Mutations in an antibody Fv against a YlbF family regulator

The target was a YlbF family regulator from Verrucomicrobiota: MDTGLESGPVLEKTIELCEAIVSQPAFAALRRDIDTFMGDNEAMQLYRDVAEKGQELSFKQQSGAGLTLEDISSFEQQRENLLRNNVARAFIEAQQQLNRVQQNVTRYINKTFELGRVPGPEDFGSCGPECSCGG

Starting Fv, with heavy (HC) and light (LC) chains each numbered sequentially: VH: EVQLVESGGGLVQPGRSLRLSCTASGFTLSAYVMDWVRQAPGKGLEWVAEIHNKSDKYHTEYAESVKGRFTISRDDSKSIVYLQMNSLRTEDTALYYCTRYDYDIDEGLILIKKFVWGKGTTVTVSS VL: DIQMTQSPSSVSASVGDRVTITCRASQSISSYLNWYQQKPGKAPKLLIYKASSLESGVPSRFSGSGSGTDFTLTISSLQPEDFASYFCQQTKKIPYTFGGGTKVEME

Predicted complex (target, then binder):
Amino acid sequence: MDTGLESGPVLEKTIELCEAIVSQPAFAALRRDIDTFMGDNEAMQLYRDVAEKGQELSFKQQSGAGLTLEDISSFEQQRENLLRNNVARAFIEAQQQLNRVQQNVTRYINKTFELGRVPGPEDFGSCGPECSCGG
Amino acid sequence: EVQLVESGGGLVQPGRSLRLSCTASGFTLSAYVMDWVRQAPGKGLEWVAEIHNKSDKYHTEYAESVKGRFTISRDDSKSIVYLQMNSLRTEDTALYYCTRYDYDIDEGLILIKKFVWGKGTTVTVSS
Amino acid sequence: DIQMTQSPSSVSASVGDRVTITCRASQSISSYLNWYQQKPGKAPKLLIYKASSLESGVPSRFSGSGSGTDFTLTISSLQPEDFASYFCQQTKKIPYTFGGGTKVEME
């Protein structure tokens, strides 16, 4: 069941957006990093160990018990070991970049709903594409 | 909402003692590591002391400049952290902040370390 | 102890200027570095944590970069409310040492 708002022209433009994303060489590089990780049992195990330990510590903290110096130290050591693995590090960085792409798209959509018009860079509190943010 | 309110500051002569209190609200103090940080007039910030949570058996640490003269303690049932300052010197003159050490494991992977700051209480040591 | 060397000690700048402040640690602190803004008579306000992560509610003109021993805070386009002092802090190990501060003042 279609509404005029969510189909037709909106769907066509959404598909065009997806095509633009997948056509970027940077996207292909991120996909290769993810695929490489999914085929690397050592990197996957390092990631799983850190994630499981992190969940354990988060649960301990939420239960009202404070974390100990040993809890923090051992978790940080496991995380450092994970990041020394190039495949795991590339995967984590790739996920972060994909999340930023999604967040940026969502920001524009949400601002459009808020304003009732197409937003420009001035409608956000951040440095726009024209702004020189780096050296 | 989290609040840290320091009290007990004032003007004292060198060699005297003063006890600062930090009243915590909006959270369960016993789970947190708590610190004191000071700032001399026109100067930078200096960490002073830390008292760990109950799980770490309330372990304490002190800056070398105050070791042996200052004692950090806590009463979790009253949600108060104390700094007992003995043998005060003119160089102890500062604005004293109570801080809560926050850590969080973002998305199960990233350890984040932040301080939550109180309002500060002024200690002036002058003859 | 980990020494934090912050530079410059002061900056004269105008609204709209790009301001860069650096901190150097005497040994690696990984990414355990926070940046603060402080105005006279006020407690420090956290801007950046873990070297590059922006604290909630902080304008995006503030950014941090670096890891290991060399860290940078950048204000891309200075605003009137940004005239203040700025400090770095390492949170890797006790004593949690601070940089000496940078006063950003109107030219």

All structures and changes in binding described here were computed from models of the complex, and none was measured.

1. Following HC H52Y, the complex showed impaired predicted binding. HC His52, in CDR-H2, had rested against Leu69 in a target helix. The variant could not be placed reliably on the target, so it is only an inference that the larger ring fitted poorly there. The starting design remained the running best.

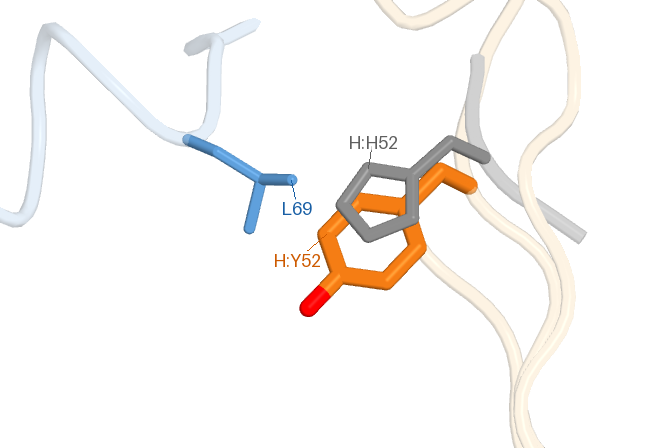
HC H52Y beside target Leu69, with the old side chain in gray, the new one in orange and the target in blue. Here and below, any dashes link polar atoms that lie close in one sampled model; a bond that most other predictions lack is treated as absent in the text.

2. Due to HC D56I, the modelled interaction was severely undermined. HC Asp56, also in CDR-H2, had lain against target Thr68 and Leu69 and hydrogen-bonded to the Leu69 backbone. An isoleucine side chain cannot make that bond, a plausible cause, although the variant's binding geometry was uncertain. Aspartate was retained.

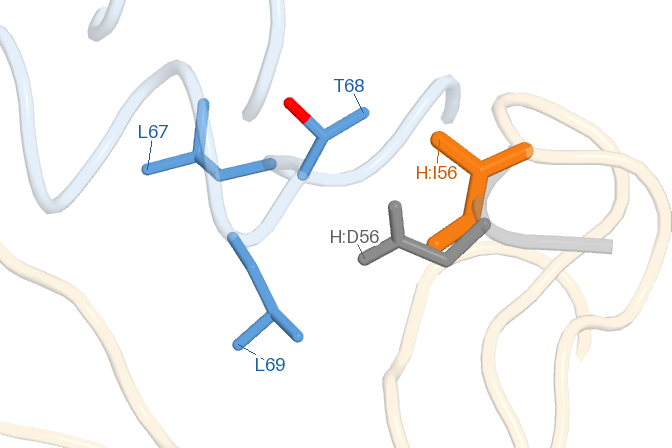
HC D56I with target Leu67, Thr68 and Leu69.

3. In the HC D56V variant, the binder's predicted hold on the target was weaker. Valine is smaller than isoleucine but equally unable to replace the aspartate's hydrogen bond to target Leu69. No dependable structure emerged to test that explanation, and the mutation was dropped.

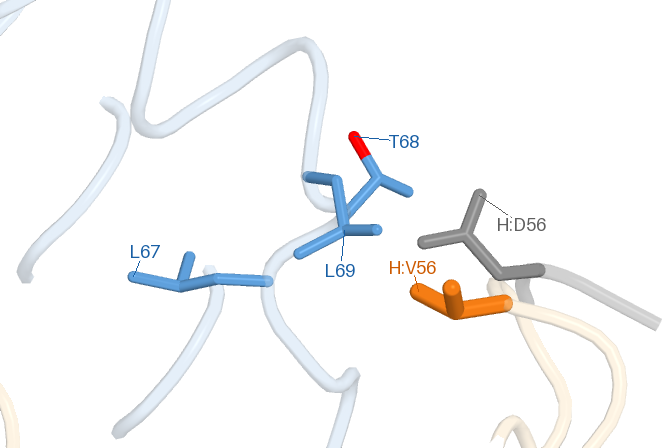
HC D56V with target Leu67, Thr68 and Leu69.

4. After HC D56T and LC Y32K, the computed affinity was much lower. Threonine removed the carboxylate beside target Leu69, while lysine replaced a CDR-L1 tyrosine that had leaned on target Glu76 and hydrogen-bonded to it. Lysine could in principle pair with glutamate, but the model was too uncertain to show its contacts. Neither mutation could be blamed alone, and both were discarded.

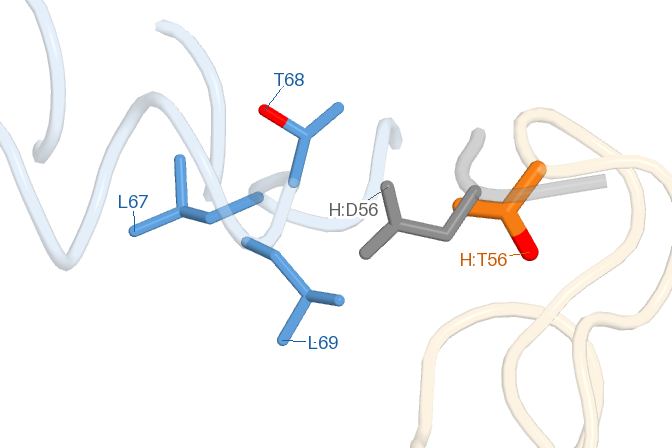
HC D56T, laid onto the earlier design's pose, with target Leu67, Thr68 and Leu69.

5. After HC H52D, the binder was predicted to hold the target more loosely than the running best did. Its placement was again unresolved. Since both a larger aromatic residue and a small charged one had fallen short, histidine's compact ring seemed the better partner for target Leu69, and it stayed.

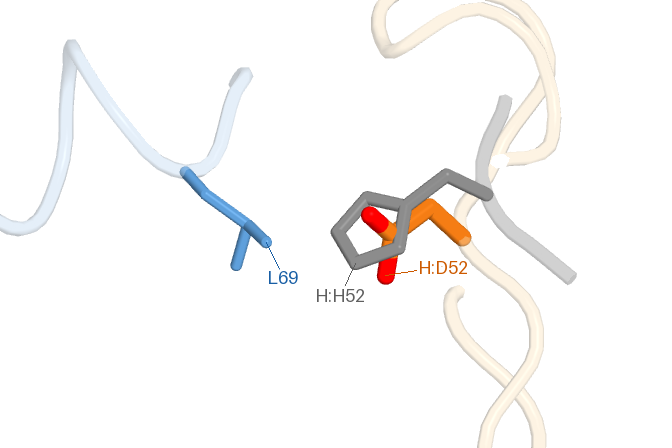
HC H52D beside target Leu69.

6. Following HC D56G, the modelled complex showed impaired binding. Glycine left no side chain to meet target Thr68 and Leu69, and no trustworthy pose was found. Because removing the side chain also hurt, crowding by branched residues seemed an incomplete account of the earlier losses. The aspartate's own contacts probably mattered, and it was kept.

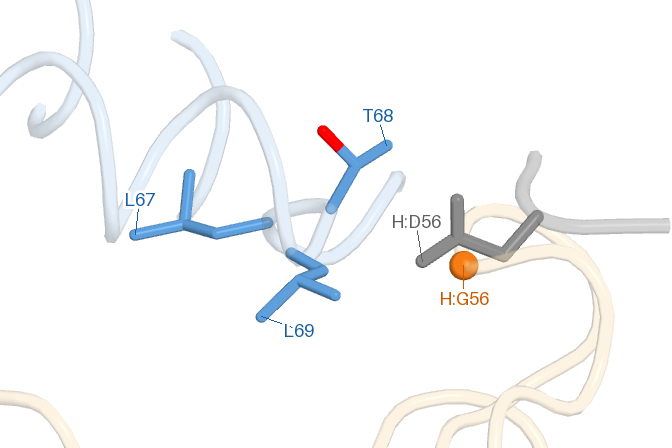
HC D56G with target Leu67, Thr68 and Leu69.

7. Due to HC N53L, the predicted interaction was reinforced. HC Asn53, in CDR-H2, had hydrogen-bonded to the backbone of target Leu67. Leucine instead settled against Gly66 in the same target loop, and HC His59 gained contact with target Leu69. Glycine leaves its backbone open to close approach, so the added packing may have outweighed the lost bond. This variant became the running best.

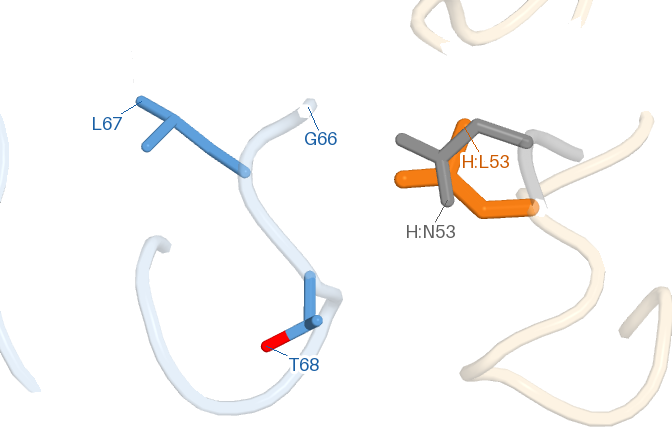
HC N53L with target Gly66, Leu67 and Thr68.

8. In the variant combining HC D104I and I105G, the binder's computed hold was weaker. Within CDR-H3, HC Asp104 had only grazed target Gln61, and its replacement found no steady partner. HC Ile105 had covered target Gly54 and Phe75, whereas glycine merely brushed target Ser58. The binder shifted, and target Glu76 lost both its contact with HC Leu111 and a salt bridge to HC Lys113. Lost hydrophobic packing was a plausible cause, but the mutations were not tested separately. Neither was kept.

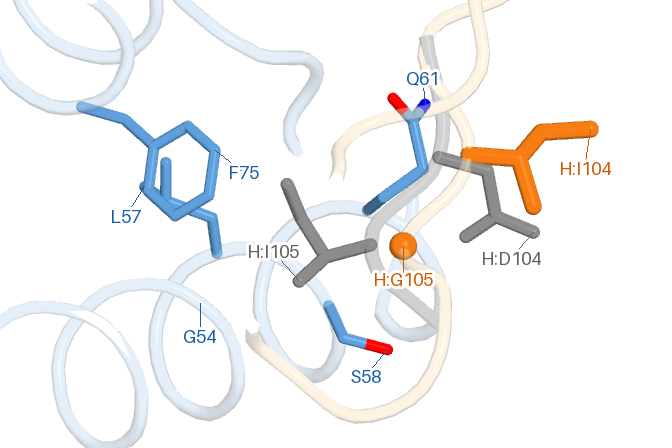
HC D104I and I105G with target Gly54, Leu57, Ser58, Gln61 and Phe75.

9. After HC G108L, the binder was expected to hold the target about as tightly as the running best did. HC Gly108, in CDR-H3, had skimmed target Val50, Ala51, Gly54, Gln55 and Phe75. In a shifted pose, leucine reached target Gln96, and LC Ser63 hydrogen-bonded to target Ser126. The contacts did not explain why these additions brought no net gain. Glycine stayed in the running best.

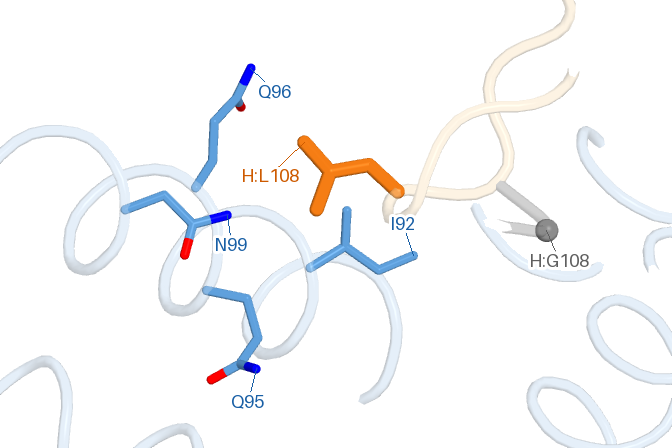
HC G108L, with the old binder laid onto the new pose, beside target Ile92, Gln95, Gln96 and Asn99.

10. After HC S55G and D56E, the predicted affinity was far lower. HC Ser55 had scarcely reached target Thr68, while HC Asp56 had bonded to the target backbone. Glutamate preserved the charge but extended its reach, and glycine may have loosened CDR-H2. Either could have disturbed the fit, but no reliable structure showed how. Both were rejected.

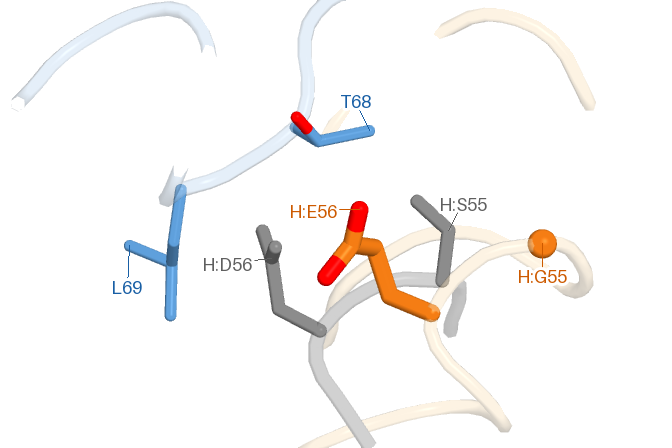
HC S55G and D56E with target Thr68 and Leu69.

11. After HC I110M, the binder was predicted to hold the target more tightly than the running best did. HC Ile110, in CDR-H3, had made only glancing contact with target Arg79, whereas methionine lay against it. A flexible, unbranched chain may follow arginine's long side chain more easily. The pose also adjusted, bringing HC Leu53 onto target Leu67 and the HC Gly108 backbone into a hydrogen bond with target Arg79. The mutation joined HC N53L in the running best.

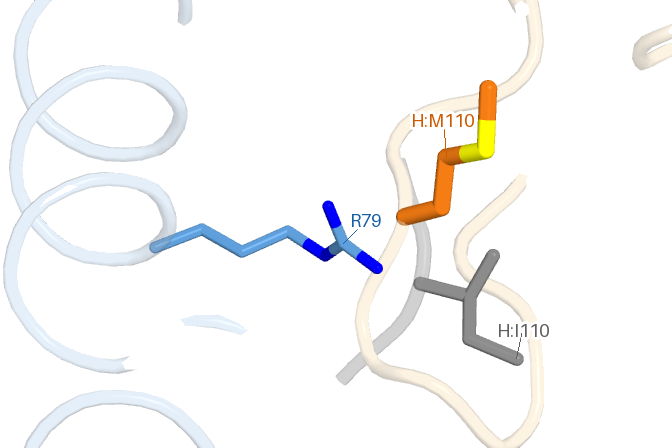
HC I110M beside target Arg79.

12. Following HC S55A and G108F, the complex showed improved predicted binding. Alanine, like serine, only brushed target Thr68. HC Phe108 lacked the glycine's backbone bond to target Arg79 but spread across Gln95, Gln96 and Asn99 on a target helix. A flat ring may suit these amide side chains better than leucine had, although leucine was tried in an earlier background and alanine's share was not isolated. Both mutations were carried forward.

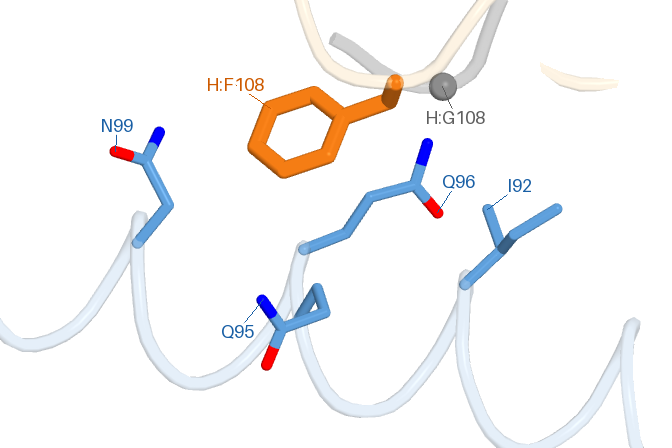
HC G108F with target Ile92, Gln95, Gln96 and Asn99.

13. Due to HC D104P, the computed interaction was reinforced. Neither the aspartate nor the proline touched the target consistently. Elsewhere, the HC Phe108 backbone gained a hydrogen bond to target Arg79, while HC Leu111 lost contact with target Glu76. Proline restricts backbone rotation and may have steadied CDR-H3, though removing the charge could also have mattered. The variant became the running best.

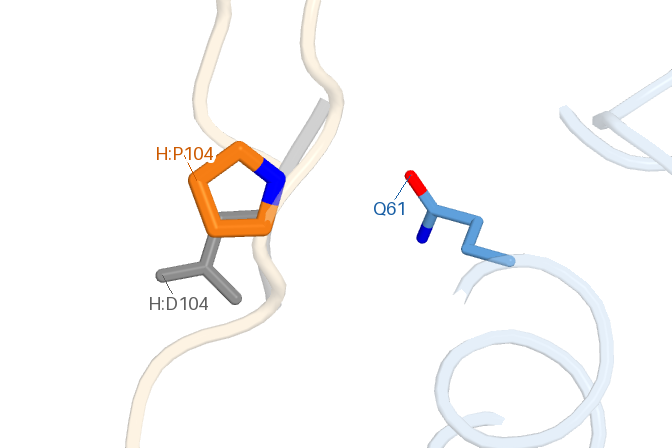
HC D104P with target Gln61.

14. In the HC Y103H variant, the binder's predicted hold was weaker. HC Tyr103, in CDR-H3, had nestled against target Leu67 and Ile72 while its backbone hydrogen-bonded to target Gln61. Histidine kept all but the Leu67 contact, suggesting that its smaller, more polar ring covered this hydrophobic patch less well. As the binder shifted, LC Pro59 met target Gly125 and LC Arg61 bonded to that residue's backbone, evidently without making up the loss. Tyrosine was retained.

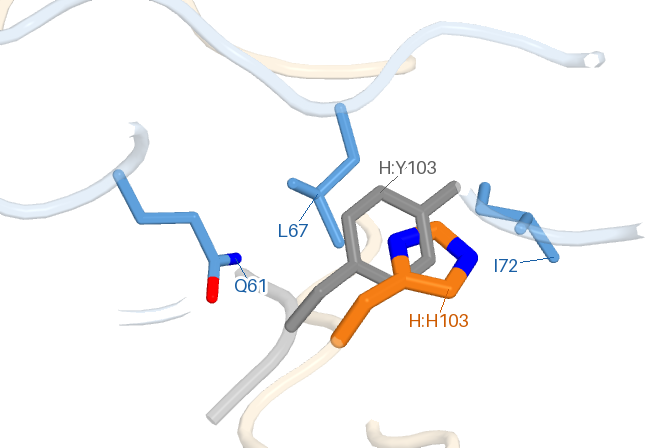
HC Y103H with target Gln61, Leu67 and Ile72.

The best design overall was variant 13, carrying HC N53L, S55A, D104P, G108F and I110M. Its predicted binding was far better than that of the starting design, and its interface was modelled with confidence.

Its sequence was: VH: EVQLVESGGGLVQPGRSLRLSCTASGFTLSAYVMDWVRQAPGKGLEWVAEIHLKADKYHTEYAESVKGRFTISRDDSKSIVYLQMNSLRTEDTALYYCTRYDYPIDEFLMLIKKFVWGKGTTVTVSS VL: DIQMTQSPSSVSASVGDRVTITCRASQSISSYLNWYQQKPGKAPKLLIYKASSLESGVPSRFSGSGSGTDFTLTISSLQPEDFASYFCQQTKKIPYTFGGGTKVEME

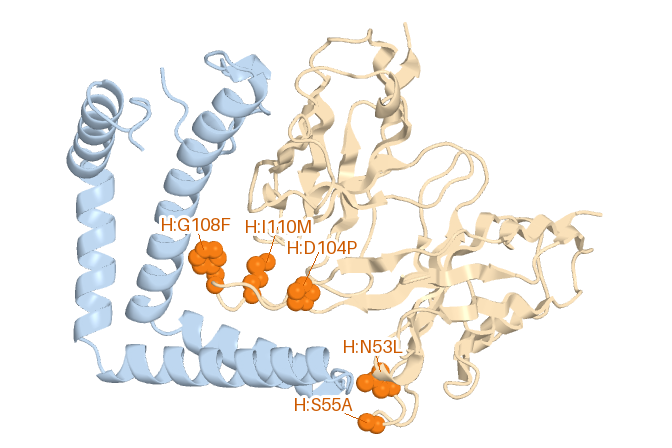
The whole final complex, with the target in pale blue, the binder in pale orange and side chains that differ from the start as orange spheres.

The predictions favored an interface carried mainly by CDR-H2 and CDR-H3. Against the target stretch from Gly66 to Leu69, they favored histidine at HC 52, a nonpolar leucine at HC 53 and a short, hydrogen-bonding aspartate at HC 56, supported by HC His59. In CDR-H3, the preferred design set HC Tyr103, Ile105, Leu109 and Leu111 against largely hydrophobic target surface, including Tyr47, Val50, Leu57, Ile72 and Phe75. It held target Arg79 with a flexible methionine at HC 110 and backbone bonds from HC 108 and 109. Proline was favored at HC 104, as was an aromatic ring at HC 108 together with alanine at HC 55. HC Lys113 added a salt bridge to target Glu76, and LC Ser60 a hydrogen bond to target Lys111. The predictions argued against replacing HC His52 or Asp56, shrinking the ring at HC 103, or pairing isoleucine at HC 104 with glycine at HC 105.